The target is a DUF2493 domain-containing protein from Actinomycetes, possibly a single domain of it.

Target sequence: MAGVMTIVGVSGHQRLPDAARLHADRTIREILAAVPGSLVGLSSLAEGADQLFAEILVDLGGTLHAVVPAKGYDATFSGAALDRFQRLLSAADIVTVLDHPEPGEAAYDDAGKFVAENSELLIAVWDGQPARGLGGTADAVAHARRFDRQVVIVWPDGVQRS

Starting minibinder sequence: VLDIDELTPEEAALVIFVLYIEARQAGDEEAAEELRKMASSEKFPEFRGEFEEIVSGLSPEMLEWLREILEKRRRRRRRQ

Computed backbone of the complex, before any changes:
Amino acid sequence: MAGVMTIVGVSGHQRLPDAARLHADRTIREILAAVPGSLVGLSSLAEGADQLFAEILVDLGGTLHAVVPAKGYDATFSGAALDRFQRLLSAADIVTVLDHPEPGEAAYDDAGKFVAENSELLIAVWDGQPARGLGGTADAVAHARRFDRQVVIVWPDGVQRS
Amino acid sequence: VLDIDELTPEEAALVIFVLYIEARQAGDEEAAEELRKMASSEKFPEFRGEFEEIVSGLSPEMLEWLREILEKRRRRRRRQ
Repeated sequence: MAGVMTIVGVSGHQRLPDAARLHADRTIREILAAVPGSLVGLSSLAEGADQLFAEILVDLGGTLHAVVPAKGYDATFSGAALDRFQRLLSAADIVTVLDHPEPGEAAYDDAGKFVAENSELLIAVWDGQPARGLGGTADAVAHARRFDRQVVIVWPDGVQRS
Repeated sequence: VLDIDELTPEEAALVIFVLYIEARQAGDEEAAEELRKMASSEKFPEFRGEFEEIVSGLSPEMLEWLREILEKRRRRRRRQ
């Protein structure tokens, strides 16, 4: 049944091998172009998967909801990643800044769970391996599944995470 | 004042989504669920009265924020 909008969230690795990035670019675009109704996307705009998703979303004319994990989050970026973060944040239709005084694993965990809970579909750019720390993609996927959200894993066969 | 009759379907969806997120952040799970159902329904015209009632009860601050969001979106669409 088609609704007025489809809410899609993203979680995924910050460092993507070229093969994973190219695969995710194609696959995310196909997924987002096919959703019924108005497209709404949730992203924390982290380097890697989050920014890739957000760029595709904006290119397709979707609504971008930026979920910023903490105050001072922009200071965690540098170079091209900072430029992309600032551009995407400016393009966001909605910005939520979570109530954390500084970036850190707890803030990232809360942001990932916020994205997962509020999405009908979570796109996980993820090699399927266990989390290396709190707030990783594995945690977001587990959270989405606990809330009976659909999860789509986006990763090319045989590629190792960076 | 937000003119509901002048919203495109996409703009109405954006307003519903903003209100949904606000309800979730306020811990108002009942309102959040109502807004989620409204957003997911292919029968949006049947929910129009409920949508209008919700909008009519919003604070002036919320209405101004929604106007700013919509205007930002409309400017972006004109450039595309």

All structures and outcomes here are computed predictions, not measurements, and real binding may differ.

The first design carries Leu14→Ala and Ser40→Gly, and it is a poorer predicted binder than the starting sequence. In the starting complex, Leu14 on binder helix 1 rests against target Thr63, while Ser40 on helix 2 only grazes target Gly3, Val4 and Glu120. The variant cannot be placed reliably on the target, so its contacts are unknown. Lost leucine packing or a helix loosened by glycine could be responsible, and neither substitution is kept.

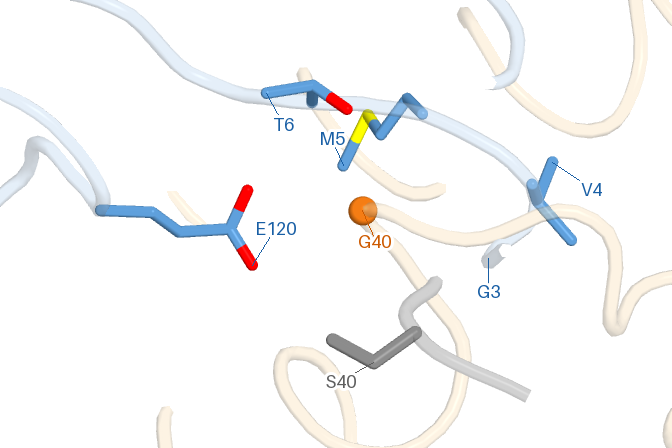
Ser40→Gly, with the variant overlaid on the starting pose, showing the old side chain in gray, the new residue in orange and target Gly3, Val4, Met5, Thr6 and Glu120 in blue. Here and below, any dashes link polar atoms that lie close in one sampled model; the text goes by what most predictions agree on, which may be fewer bonds.

Phe17→Met, also made on the starting sequence, underperforms in silico by a wide margin. From helix 1, Phe17 lies against a largely hydrophobic patch on the target's strands, formed by Met5, Ile7, Val40, Leu42, His65 and Ile94. With methionine, no dependable complex emerges. Methionine is nonpolar but flexible, which suggests that hydrophobicity alone is not enough here and that a flat, rigid ring matters. The substitution is dropped.

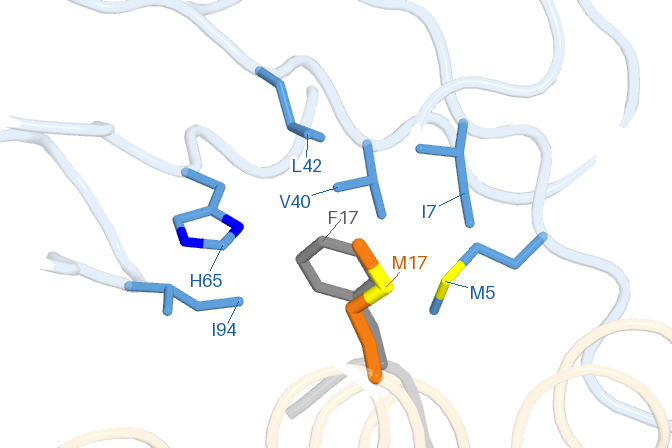
Phe17→Met with target Met5, Ile7, Val40, Leu42, His65 and Ile94.

Phe17→His gives a better predicted binder and becomes the best design so far. Histidine still packs against target Met5, Ile7, Val40 and Ile94, gives up Leu42, and forms a hydrogen bond to target His65. Elsewhere, binder Arg76 gains packing against target Ala91, binder Leu14 leaves target Thr63, and binder Arg73 loses its hydrogen bonds to the backbone of target Gly61 and Gly62. The imidazole probably suits this site because it preserves a flat ring while offering a polar partner to the histidine in the patch.

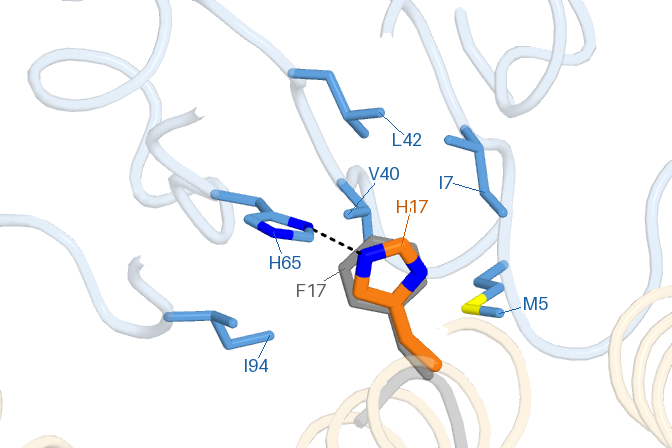
Phe17→His among target Met5, Ile7, Val40, Leu42, His65 and Ile94.

Adding Pro9→Met and Arg76→Pro to the His17 design leaves it about level by the score, so the pair is set aside. Binder Pro9 only brushes target Ser38, whereas Met9 packs against target Val4. On helix 4, Arg76 has a salt bridge to target Asp93 and both packing and a backbone hydrogen bond with target Ala91; proline holds no lasting contact. Binder Arg73 trades target Thr63 for the Gly61 and Gly62 backbone, and binder Arg77 loses its bond to Gly61. Gains may offset losses, or these contacts may count for little.

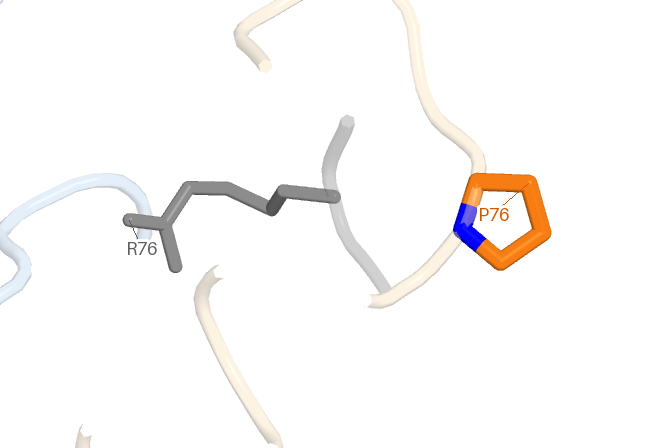
Arg76→Pro, with the earlier binder overlaid on the new pose and no target residue near enough to draw.

With Pro9→Leu and Glu10→Lys, the design is inferior by the score, and both are discarded. Binder position 9 shifts its faint contact from target Ser38 to Val4, and position 10 skims Ser38 with either charge. Binder Arg76 also stops packing against target Ala91. These small changes do not clearly explain the result.

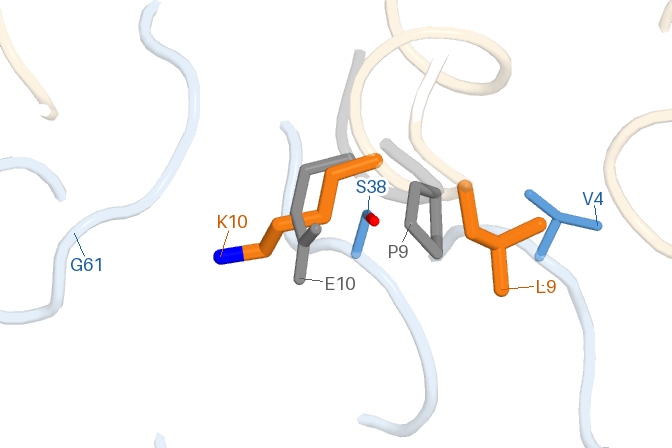
Pro9→Leu and Glu10→Lys near target Val4, Ser38 and Gly61.

Val18→Ala outperforms the best design so far in silico and is carried forward with His17. Binder Val18 packs against target Ile94, which alanine hardly reaches, but its neighbors gain contacts. Binder Leu14 now meets target Asp93, binder His17 adds packing against target His65, and binder Arg73 recovers its hydrogen bond to the backbone of target Gly61. A plausible reading is that the smaller side chain lets helix 1 settle more closely onto the strands. Alanine also favors a helix more than β-branched valine does.

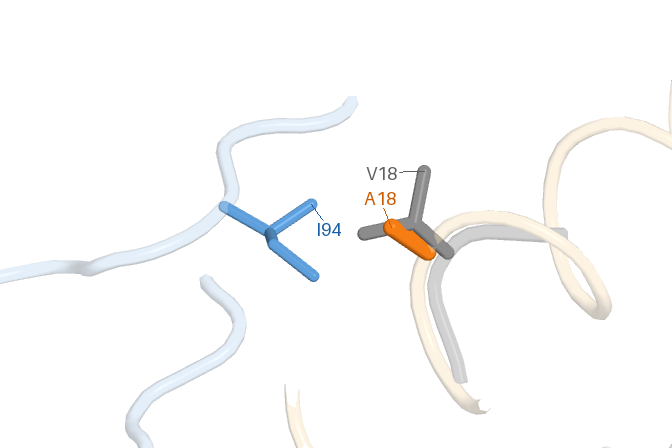
Val18→Ala beside target Ile94.

Ser41→Thr together with Arg76→Tyr makes a comparable predicted binder, and neither is adopted. In the binder loop after helix 2, serine and threonine alike make only glancing contact with target Gly3 and Val4. Binder Tyr76 keeps the packing against target Ala91 but lacks arginine's backbone hydrogen bond there and its salt bridge to target Asp93. Those polar contacts appear dispensable, perhaps because water competes for them near the end of the helix.

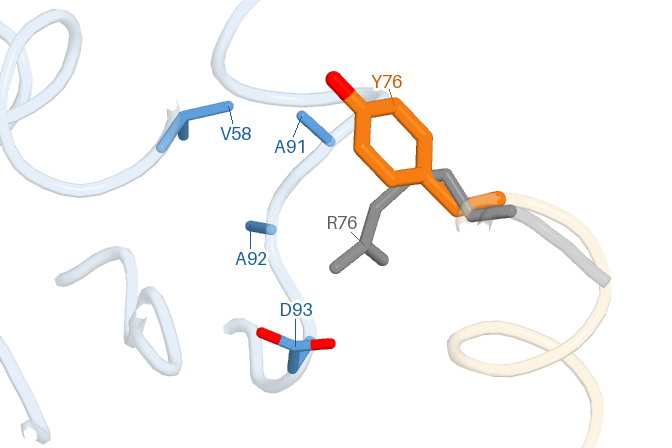
Arg76→Tyr with target Val58, Ala91, Ala92 and Asp93.

Phe44→Met makes no appreciable difference in silico. Phe44, in a binder loop, lies against target Met1 and Val4, and methionine retains only Val4. The target's N-terminal tip is likely mobile, so covering Met1 may be worth little. Phenylalanine stays.

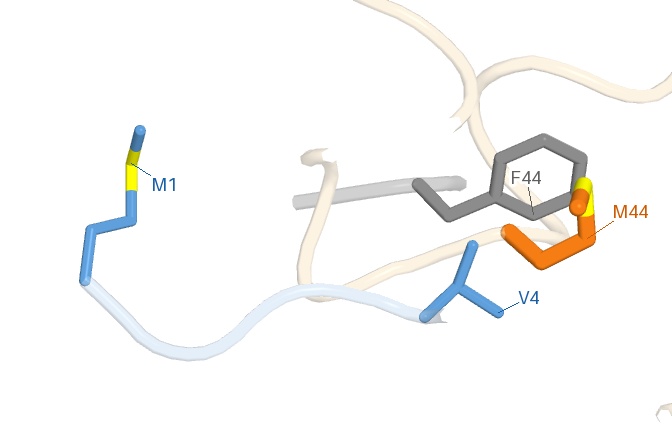
Phe44→Met next to target Met1 and Val4.

The design combining Ala13→Trp and Ala39→Tyr is a poorer predicted binder and is not retained. Both binder alanines sit against target Met5. Trp13 spreads over target Gly3, Val4, Met5 and Ser38, while Tyr39 keeps the main-chain hydrogen bond and packing with Met5 and also reaches target Ile7. Binder Gln25 gains target Phe114, but binder Leu14, Ile16 and Arg73 lose their respective contacts with target Asp93, Met5 and Gly61. The added bulk around Met5 may shift the helices out of position, though the effect cannot be assigned to either ring alone.

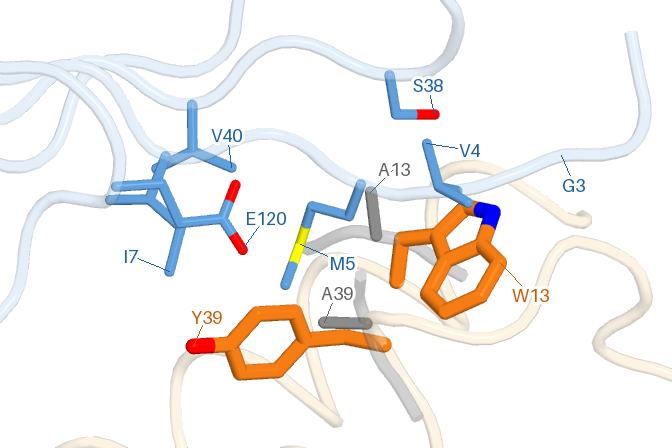
Ala13→Trp and Ala39→Tyr with target Gly3, Val4, Met5, Ile7, Ser38, Val40 and Glu120.

On its own, Arg76→Leu roughly ties with the best design so far and is not taken up. Leucine preserves the packing against target Ala91, but its side chain can neither bond to that residue's backbone nor pair with target Asp93. As a single substitution, it gives more direct evidence that the prediction depends little on a charge at binder position 76.

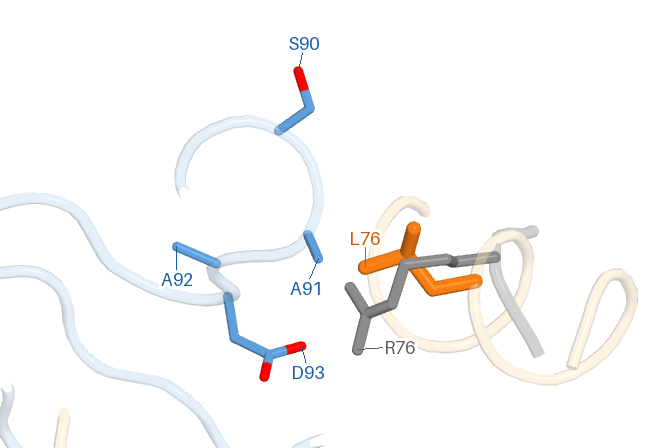
Arg76→Leu alongside target Ser90, Ala91, Ala92 and Asp93.

Pairing Phe44→Tyr with Arg76→Leu leaves the design essentially unchanged by the score. Binder Tyr44 loses target Met1 and only skims Val4, and binder Leu76 again keeps just the packing against target Ala91. Thinning both sets of contacts at once has no evident cost, which suggests that both positions are peripheral. Neither substitution is carried forward.

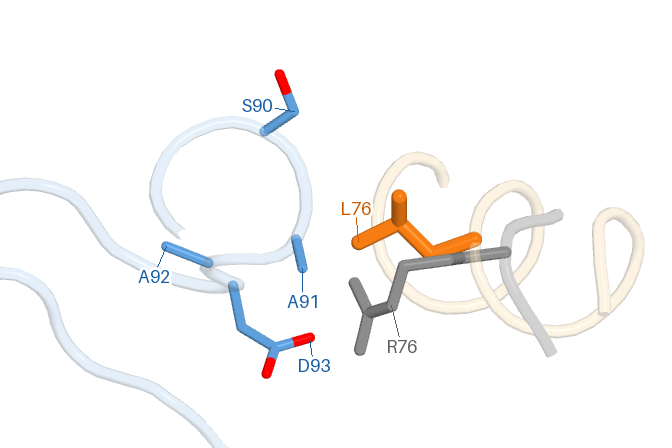
Arg76→Leu in the paired design, with target Ser90, Ala91, Ala92 and Asp93.

Met38→Ile with Ala39→Gly is superior by the score, and both join His17 and Ala18 in the best design so far. Position 38 on binder helix 2 has only a marginal contact with target Val4 before and after. Binder Ala39 packs against target Met5 and shares a main-chain hydrogen bond with it; glycine gives up the packing and bonds to the backbone of both Val4 and Met5. Removing the methyl group may let the backbones pair more comfortably. The visible change is at position 39, but neither substitution is tested alone, so the credit belongs to the pair.

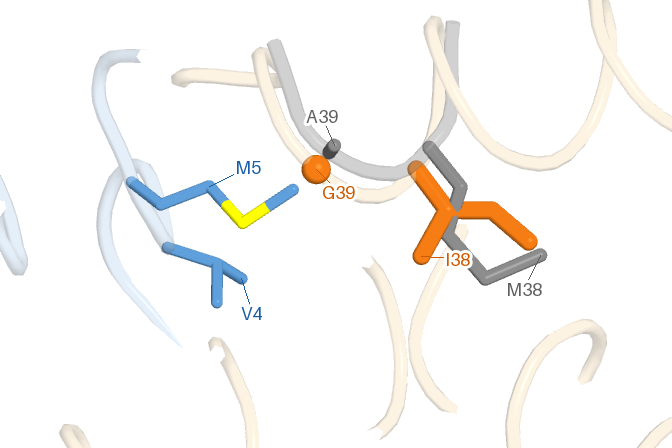
Met38→Ile and Ala39→Gly beside target Val4 and Met5.

Leu14→Ala and Arg24→Gln together underperform this new design in silico and are dropped. Binder Leu14 by now covers target Thr63, Asp93 and Ile94, of which alanine keeps only Thr63. Binder Gln24 retains the hydrogen bond to target Asn118 and avoids arginine's closeness to the like-charged target Arg149, but forfeits the salt bridge to target Glu117. New hydrogen bonds from binder Ser41 to target Val4 and from binder Arg73 to target Thr63 apparently do not compensate. The cost could lie in the lost packing, the lost charge pair or both.

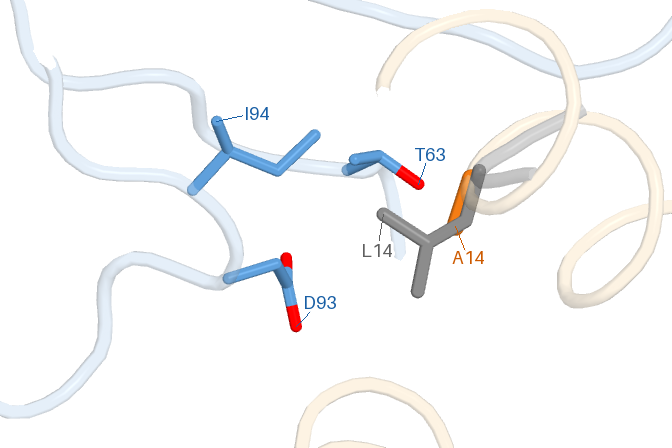
Leu14→Ala facing target Thr63, Asp93 and Ile94.

Tyr20→Asn yields a poorer predicted binder, so tyrosine stays. On helix 1, Tyr20 both lies against target Asn118 and hydrogen-bonds to it, whereas asparagine finds no stable partner. The salt bridge between binder Arg24 and target Glu117 disappears as well. Asparagine is probably too short to span the gap, and the tyrosine ring may also help position Arg24, one helical turn away.

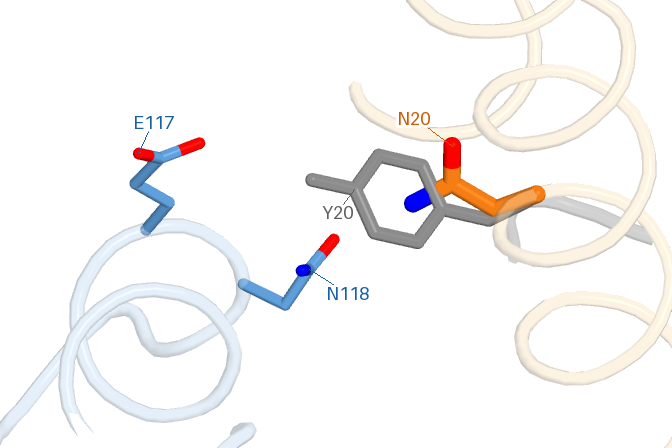
Tyr20→Asn opposite target Glu117 and Asn118.

The design with Ala13→Lys and Ile69→Val is far inferior by the score and is discarded. Where binder Ala13 sits against target Met5, lysine instead lies along target Gly3 and Val4 and bonds to the Gly3 backbone. Binder Pro9 loses its backbone hydrogen bond to target Ser38, and binder Ile16 and His17 lose their packing against target Met5 and His65, respectively. On helix 4, Ile69 grazes target Asp93, and valine grazes Asp93 and Ile94. A long, charged residue unsettling helix 1 seems the likelier cause, although a contribution from Val69 cannot be excluded.

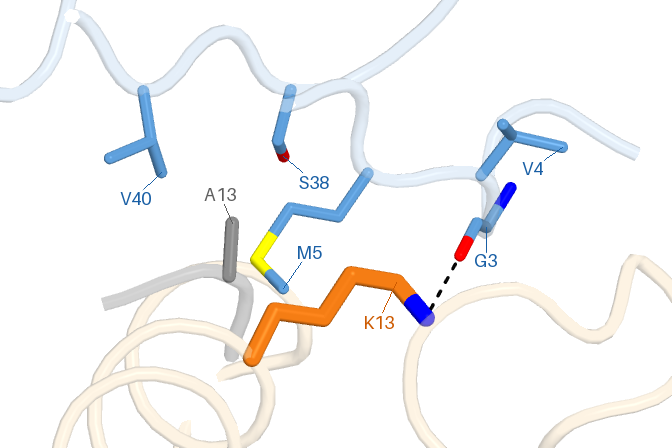
Ala13→Lys with target Gly3, Val4, Met5, Ser38 and Val40.

His17→Arg makes a much poorer predicted binder and is not kept. In the best design so far, His17 packs against target Ile7, Val40 and His65 and hydrogen-bonds to His65. The arginine variant has no trustworthy placement from which to read contacts. Arginine can donate hydrogen bonds, but it is long, flexible and charged, and burying it against this mostly nonpolar patch is probably costly. Like methionine, it also lacks a ring.

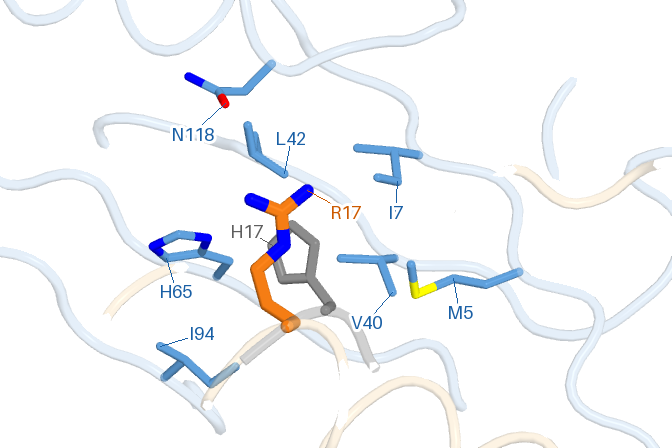
His17→Arg with target Met5, Ile7, Val40, Leu42, His65, Ile94 and Asn118.

Phe44→His performs on a par with the best design so far in silico and is left out. At this stage binder Phe44 has no persistent contact with the target, and histidine makes none either. This agrees with the indifference to methionine and tyrosine at the same loop position.

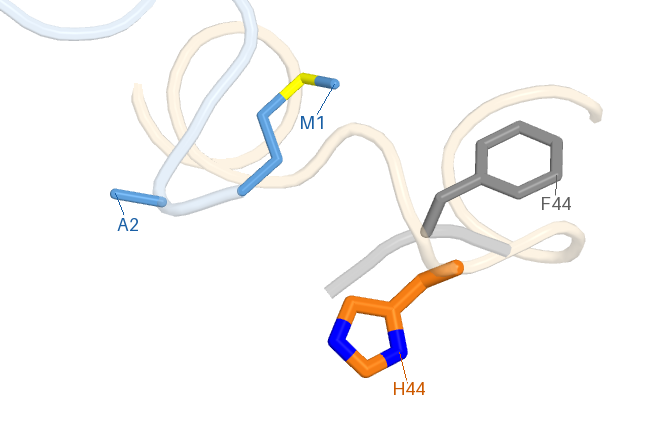
Phe44→His with target Met1 and Ala2.

The best design overall carries Phe17→His, Val18→Ala, Met38→Ile and Ala39→Gly. It is a far better predicted binder than the starting sequence, and its interface is modelled with confidence.

Final minibinder sequence: VLDIDELTPEEAALVIHALYIEARQAGDEEAAEELRKIGSSEKFPEFRGEFEEIVSGLSPEMLEWLREILEKRRRRRRRQ

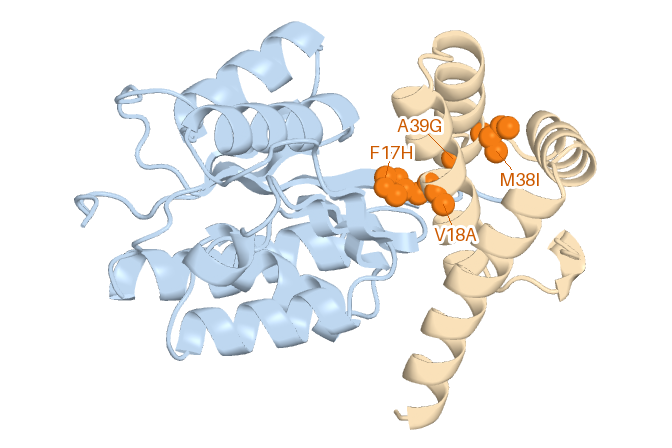
The whole final complex, with the target in pale blue, the binder in pale orange and the side chains that differ from the start as orange spheres.

Against this target, the predictions favor a helix lying close along the strands, with a compact ring at binder position 17. Histidine does best of the residues tried, probably because it combines packing against target Ile7 and Val40 with a hydrogen bond to target His65. Small neighbors are preferred, with alanine at 18 opposite target Ile94 and, on the evidence of paired substitutions, alanine at 13 against target Met5. Binder Leu14, Ile16 and Ile21 supply the surrounding hydrophobic packing, though none is tested alone. Farther along the helix, the predictions favor Tyr20, which has the reach to bond to target Asn118, and more tentatively Arg24, which pairs with target Glu117.

On helix 2, the favored combination is Ile38 with Gly39, whose backbone bonds to target Val4 and Met5. Binder Lys72, Arg73 and Arg76 on helix 4 make polar contacts around target Gly61, Gly62 and Ala91 to Asp93, but position 76 tolerates very different side chains, as does loop position 44. For predicted binding, the clearest things to avoid are a flexible or charged side chain such as methionine or arginine at 17 and a short one such as asparagine at 20. The paired substitutions also argue, less certainly, against bulk or charge around target Met5, against trimming binder Leu14, and against combining Leu9 with Lys10 in the binder.